# Tuning a minibinder against citrate lyase holo-[acyl-carrier protein] synthase

The target is citrate lyase holo-[acyl-carrier protein] synthase from Aminiphilus.

Target sequence (possibly one domain): MNVIVHSVLDGRDERRFLQESLFERGASVIVQLALNIPGYPKRMEGDLSCLLRTYTLFRRALPDGAGFLARCLLENGAGLALCMALCEVDGNALKRLCVFLEESLSWGRILDADVVVPQGPLSRREFGLPPRRCLLCEDDAKSCARRGTHSMHVLRETVRVLLARIRDNGESVQRSFGGFSAVPASTR

Starting binder: MKKDYEFKFPSKNLKIVEKLYESVKEWFKEDDTEEGEELFKDLTEILKDQIELIKYLKKKNKKK

Co-folded model of the target and the binder:
């Protein structure tokens, strides 16, 4: 097993450690946003912008009264992830929102929006929903990847183009704040 | 290997906060657009929460 595969597995273990720490702190439900980047490395230009845009849409869609107990960005061998502990909102409602984002966003096929409760992650199957689809075709993503239906080069180039498009669209709606000073002071 | 997370995560994650802060500065330097206000504000709120989580985990580790 090569060093890159170990790095990805270690990254996933770190995500699980964070989730467990948040449950110990009193979280009852966690949402984790990540991108399904094919191949290696798990970081690509535009991935942070895409993740933040997903987060903004998620936050806007939260029901009144919902709040955050914690939010944490992770960067590791598995790529970027935003881990959120929420309060005053039902995990089933969050799962329906996460599935909606995965199905409706133009980048939804690379979006991995998980809802985790202390008993474990909530699955699409438990909600009577089909599995996530492949990036390039209408087949089940896991089955398509297992068969090796698409070359890694094609998969990665497709994601690269998608992320570039999202960055460009986000740039067109973003407002310039030259000299924006509300950024927190360094916590070094 | 997995036990290392309890002791290393706070300092590692603080480096991630610093890196992401520098990344935001580069956004304003090169791509300072009006469209970024909401994303920037959201990132700032995430990082604020993240710093509080780091403090909590550091305190928890000292009890061990």
């Amino acid at each position: 097993m090569n060093v890159i595969v170990h790095s990805v597995l270690d990254g996933r273990d770190e995500r699980r450690f964070l989730q467990e720490s948040l449950f110990e702190r009193g979280a009852s439900v966690i949402v984790q946003l990540a991108l399904n980047i094919p191949g290696y490395p798990k970081r690509m230009e535009g991935d942070l912008s895409c993740l933040l845009r997903t987060y903004t849409l998620f936050r806007r869609a939260l029901p009144d009264g919902a709040g955050f107990l914690a939010r944490c960005l992770l960067e590791n061998g598995a790529g970027l992830a935003l881990c959120m502990a929420l309060c005053e909102v039902d995990g089933n409602a969050l799962k329906r929102l996460c599935v909606f984002l995965e199905e409706s966003l133009s980048w939804g096929r690379i979006l991995d929006a998980d809802v985790v409760v202390p008993q474990g992650p909530l699955s699409r199957r438990e909600f009577g929903l089909p599995p996530r689809r492949c990036l390039l075709c209408e087949d089940d993503a896991k089955s398509c990847a297992r068969r090796g239906t698409h070359s890694m080069h094609v998969l990665r180039e497709t994601v690269r183009v998608l992320l570039a498009r999202i960055r460009d669209n986000g740039e067109s709606v973003q407002r310039s704040f030259g000299g924006f000073s509300a950024v927190p002071a360094s916590t070094r | 290997m997995k036990k290392d997370y309890e002791f290393k995560f706070p300092s590692k994650n603080l480096k991630i906060v610093e890196k992401l802060y520098e990344s935001v500065k580069e956004w304003f330097k090169e791509d300072d657009t009006e469209e970024g206000e909401e994303l920037f504000k959201d990132l700032t709120e995430i990082l604020k929460d993240q710093i509080e989580l780091i403090k909590y985990l550091k305190k928890k580790n000292k009890k061990k």

All structures and binding effects below are computed predictions, not lab measurements.

## 1. E6I + E35D

Here E6I + E35D keeps predicted binding about steady. Binder residue 6 rests against the target's Phe17 either way. On the binder's second helix, the shorter Asp35 trades packing on target Gly170, Glu171 and Gln174 for a salt bridge with Arg60. The starting design remains the reference, the best so far.

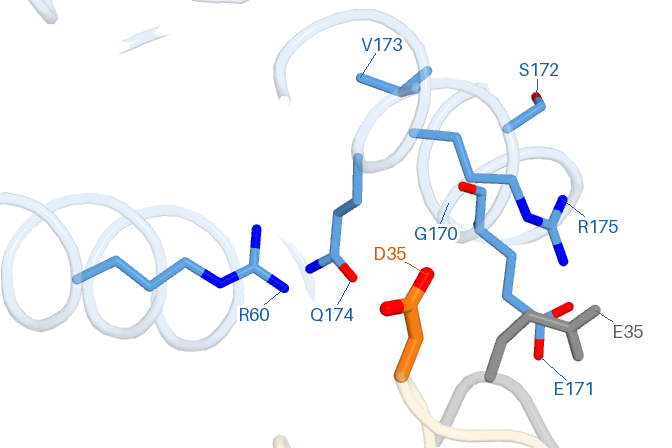
E35D near target Arg60, Gly170, Glu171 and Gln174, with the old side chain gray, the new one orange and target residues blue. In every panel, a dashed line is a polar contact in that particular model; only those that persist from model to model count as bonds in the text.

## 2. Y5R

Against the target, Y5R makes for a better predicted binder. Like the tyrosine, Arg5 on the first helix lies against target Asp13, Glu14 and Phe17, but it adds a salt bridge to Asp10. A long, positive side chain plausibly suits this acidic patch. This mutant becomes the reference.

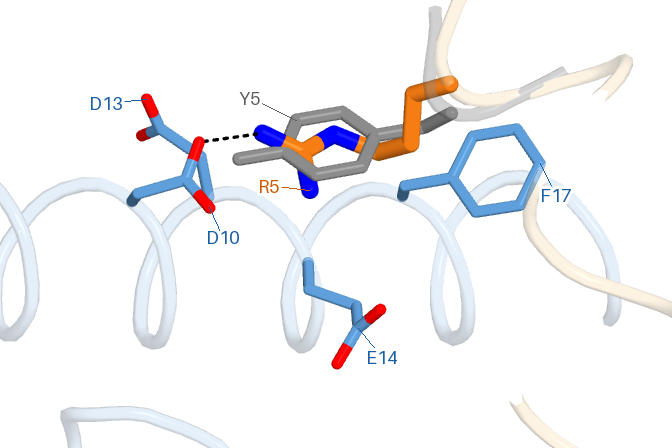
Y5R beside target Asp10, Asp13, Glu14 and Phe17.

## 3. V24D

Scoring V24D suggests much poorer binding. The binder's Val24 packs against target Leu48, whereas aspartate only grazes Leu48 and Ser49. Putting a charge in place of a hydrophobic contact is the likely cost.

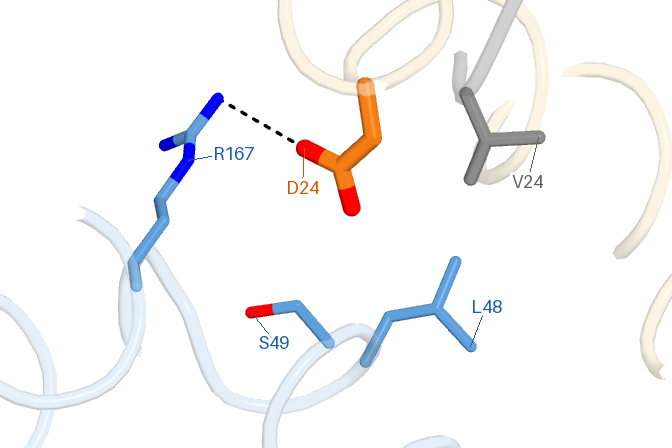
V24D beside target Leu48 and Ser49.

## 4. L39Y

I'd call L39Y a big loser for predicted binding. The binder's Leu39 sits against target Leu52 and Arg53. Tyrosine leaves Leu52 for Thr56 and the whole binder shifts, suggesting that the ring is too bulky here.

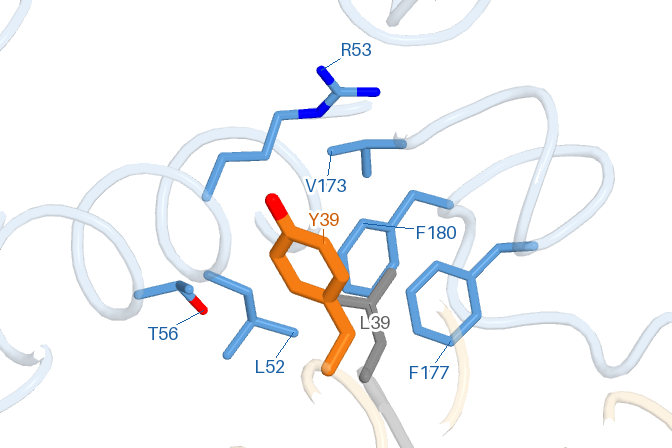
L39Y near target Leu52, Arg53 and Thr56.

## 5. N13Q + V17A + L53F

Here N13Q + V17A + L53F lowers predicted binding. The binder's Asn13 hydrogen-bonds to the backbone of target Leu73, while the longer glutamine just leans on Leu74. Binder Phe53 reaches target Leu18, Ser21 and Arg25 and keeps Leu22, but leaves Cys72. Binder position 17 makes no lasting contact either way. I can't separate the three effects.

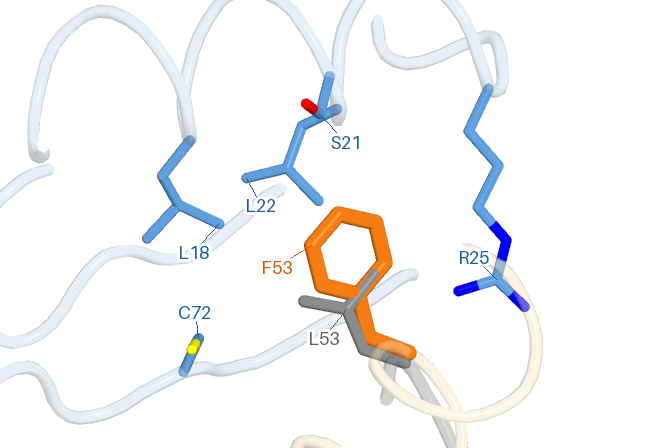
L53F among target Leu18, Ser21, Leu22, Arg25 and Cys72.

## 6. E35K + L39V + D49N

Against the target, E35K + L39V + D49N makes for a far worse predicted binder. It cannot be placed with confidence, so its contacts are unknown. In the reference, binder Glu35 and Asp49 pair with target Arg53 and Arg71. Reversing one charge and neutralizing the other probably hurts, and valine may underfill the space beside target Leu52.

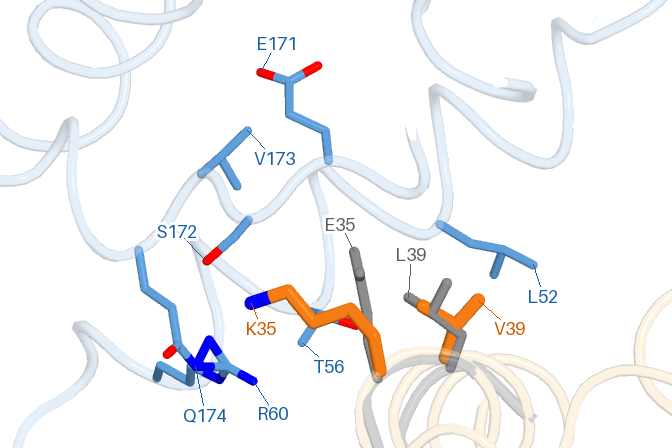
E35K + L39V laid onto the reference pose, near target Leu52, Thr56 and Arg60.

## 7. V24M + Y56Q

Scoring V24M + Y56Q suggests poorer binding. Binder Met24 still touches target Leu48, and binder Gln56 keeps tyrosine's contact with target Arg25 while adding a hydrogen bond. Those contacts don't explain the drop, though the binder's Arg5 does lose its links to the acidic patch.

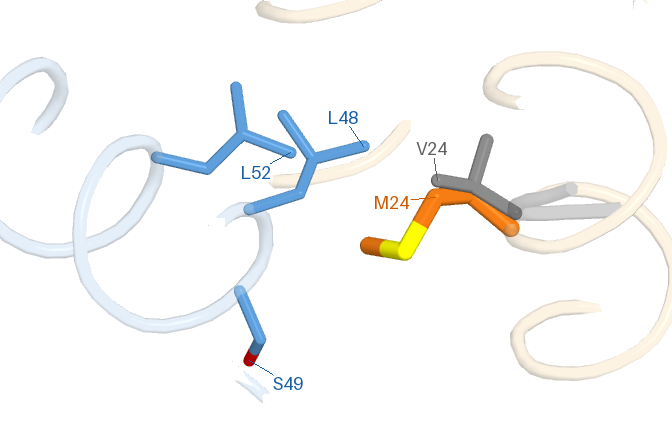
V24M near target Leu48, Ser49 and Leu52.

## 8. R5H + N13L + E35V

I'd call R5H + N13L + E35V roughly neutral for predicted binding. Binder His5 gives up the salt bridge to target Asp10 but hydrogen-bonds to Glu14. Leu13 swaps the backbone hydrogen bond for packing on target Cys72, and Val35 loses the salt bridge to target Arg53. New packing along the first helix may offset these losses. The reference stays.

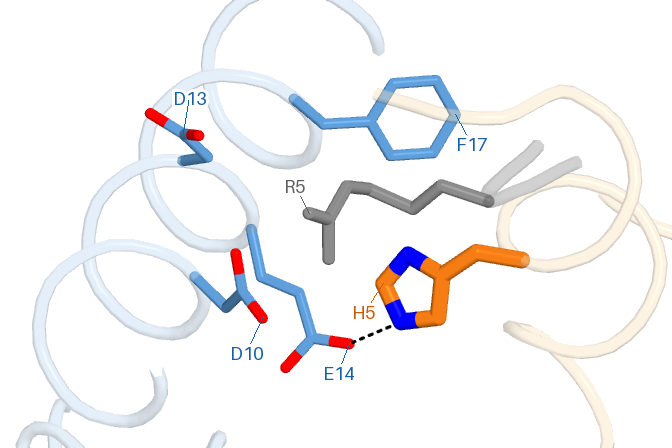
R5H beside target Asp10, Asp13, Glu14 and Phe17.

## 9. S23E + L39I

Here S23E + L39I raises predicted binding. The binder's Ser23 has no consistent partner, but glutamate reaches target Arg43 for a salt bridge and packs on Leu48, despite the negative Asp47 nearby. Binder Ile39 keeps leucine's contacts with target Leu52 and Arg53. The salt bridge is my guess for the gain, but neither substitution is tested alone. Both join the reference.

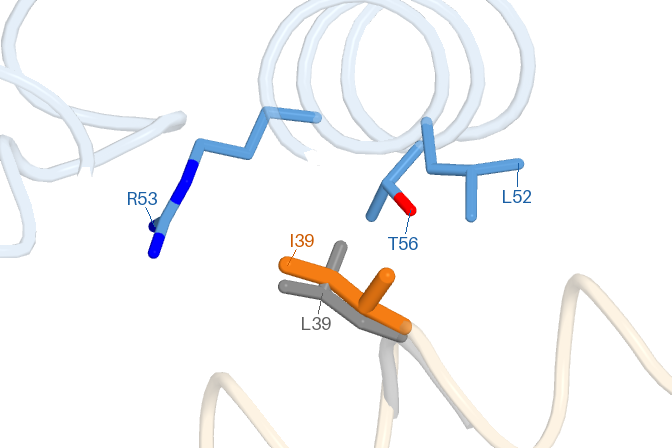
L39I against target Leu52, Arg53 and Thr56.

## 10. E6T + Y56L

Against the target, E6T + Y56L makes for a much worse predicted binder. The short Thr6 loses the contact with target Phe17, and neighboring binder Arg5 loses its acidic partners. Binder Leu56 still meets target Arg25, though an aromatic ring may suit arginine's flat end better. Either change could be responsible.

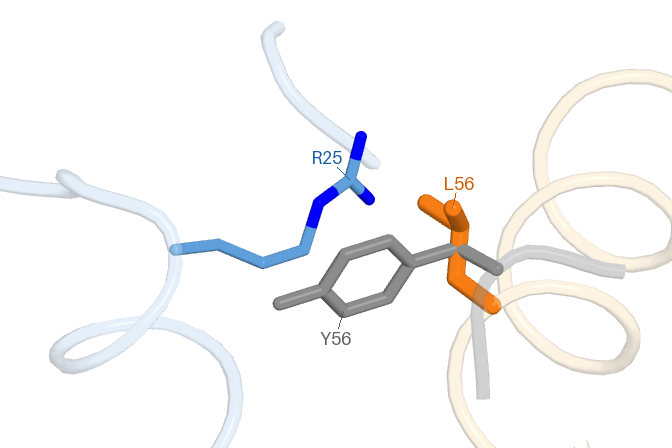
Y56L beside target Arg25.

## 11. R5Y + Q50L

Scoring R5Y + Q50L suggests far poorer binding. Restoring binder Tyr5 undoes an earlier gain, leaving a backbone hydrogen bond to target Asp10 in place of the salt bridge. The binder's Gln50 hydrogen-bonds to the target strand backbone at Arg71 and Leu73, while leucine keeps only the packing on Cys72. Binder Asn13 also loses its bond to Leu73, so the strand's polar groups probably go unsatisfied.

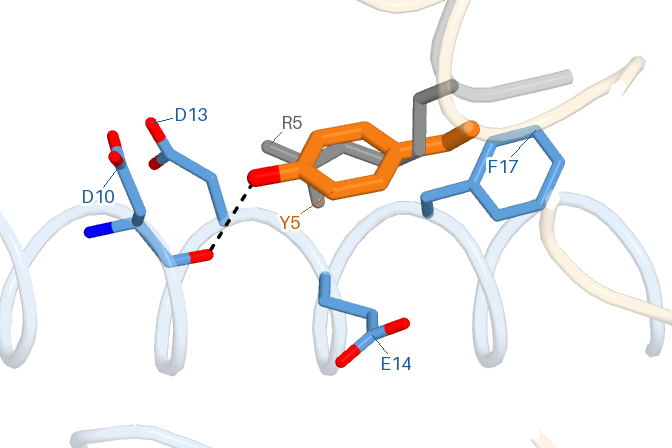
R5Y beside target Asp10, Asp13, Glu14 and Phe17.

## 12. E45D + L53Y

I'd call E45D + L53Y a loser for predicted binding. Binder residue 45 only brushes target Arg71 in either form. Binder Tyr53 keeps leucine's contacts with target Leu22, Arg25 and Cys72, adds Leu18 and hydrogen-bonds to Ser21. That looks like a gain, but binder Arg5 again loses contacts, so the ring may disturb how the binder sits.

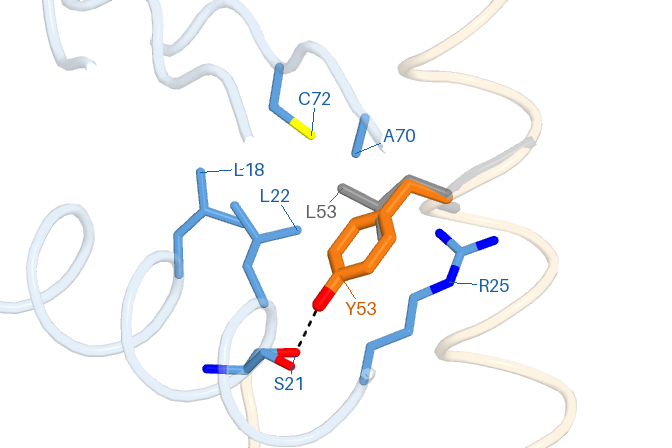
L53Y among target Leu18, Ser21, Leu22, Arg25 and Cys72.

## 13. V24L

Here V24L lowers predicted binding. Leucine packs against target Leu52 instead of Leu48, and binder Arg5, far along the same helix, loses its packing. Hydrophobicity alone seems insufficient at binder position 24, where valine's compact shape probably matters.

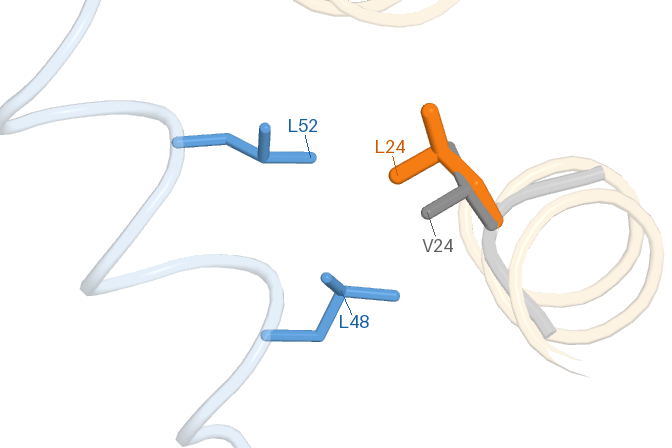
V24L near target Leu48 and Leu52.

## 14. K19H + E23N + E38Q

Against the target, K19H + E23N + E38Q makes for a worse predicted binder. All three remove salt bridges: binder Lys19 to target Glu75, binder Glu23 to target Arg43, and binder Glu38 to target Arg59 and Arg60. The replacements make little or no contact. Relieving the like-charge pairings of Lys19 with Arg43 and Glu23 with Asp47 apparently doesn't compensate.

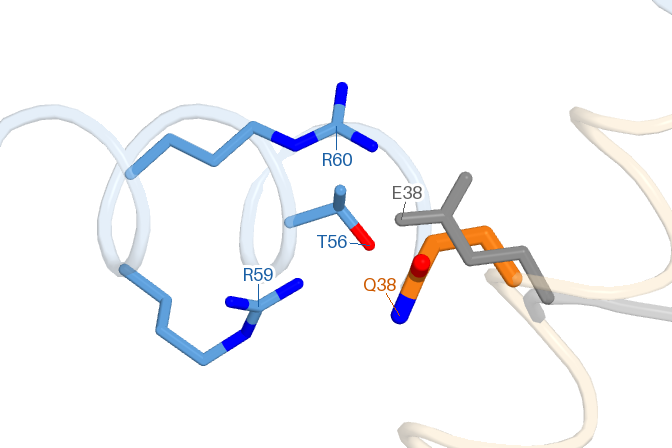
E38Q near target Thr56, Arg59 and Arg60.

## 15. K12R + N13F + Q50L

Scoring K12R + N13F + Q50L suggests much poorer binding. Binder Arg12 keeps lysine's salt bridge to target Glu14 and adds contacts with Glu75 and Asn76. But binder Phe13 and Leu50 merely pack on target Leu74 and Cys72, and both hydrogen bonds to the Leu73 backbone vanish. Both mutants carrying Q50L fall sharply, which makes it a suspect, though it is never isolated.

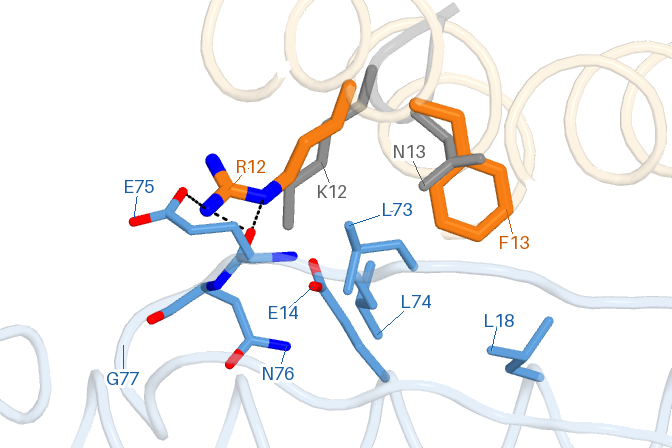
K12R + N13F near target Glu14, Leu73, Leu74, Glu75 and Asn76.

## 16. M1N + V17A + W27F

I'd call M1N + V17A + W27F a winner for predicted binding. Binder positions 1 and 17 stay without regular target contacts. Binder Phe27 keeps tryptophan's packing on target Ser49 and Arg167 and adds Gly46, while binder Phe28 now reaches Ser49. The smaller ring may let the helix settle closer, though the other substitutions could help indirectly. All three are kept.

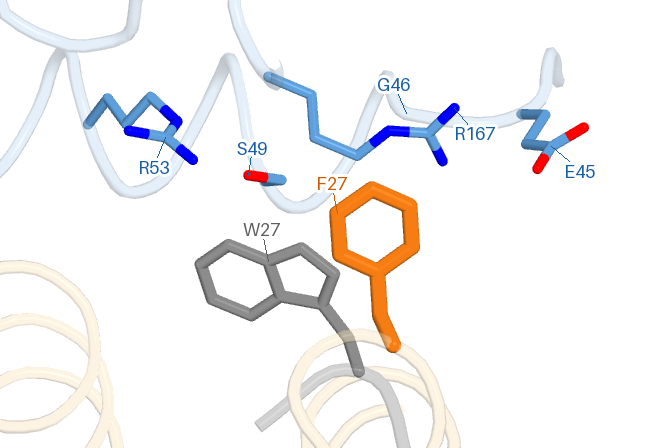
W27F near target Gly46, Ser49 and Arg167.

## What the predictions favor

The best design carries M1N + Y5R + V17A + S23E + W27F + L39I. It has a confidently modelled interface and is predicted to bind far better than the start.

Final binder: NKKDREFKFPSKNLKIAEKLYEEVKEFFKEDDTEEGEEIFKDLTEILKDQIELIKYLKKKNKKK

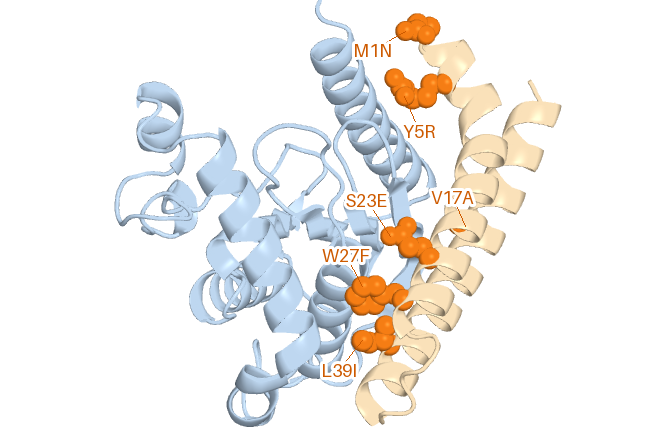
The final complex, with the target pale blue, the binder pale orange and side chains that differ from the start as orange spheres.

The predictions favor snug hydrophobic side chains against target Leu48 and Leu52: valine at binder position 24 and isoleucine or leucine at 39. Nearby, phenylalanine at 27 features in the best design. Binder Phe9, Leu20, Leu43 and Ile46 also supply packing, but are never varied.

Along the target's Arg71 to Leu73 strand, they favor keeping binder Gln50 for its backbone hydrogen bonds. Binder Asn13 adds another, but looks more replaceable.

They also favor complementary charges. Binder Arg5, Lys12 and Lys19 meet target Asp10, Glu14 and Glu75, while binder Glu23, Glu38, Asp42 and Asp49 meet target Arg43, Arg59, Arg60 and Arg71. Binder position 35 tolerates aspartate or valine in the combinations tried.

The clearest things to avoid in the binder are aspartate or leucine at 24 and tyrosine at 39. On weaker evidence from combined substitutions, avoid rings at 53, leucine at 50, replacing Tyr56 and removing several salt bridges at once.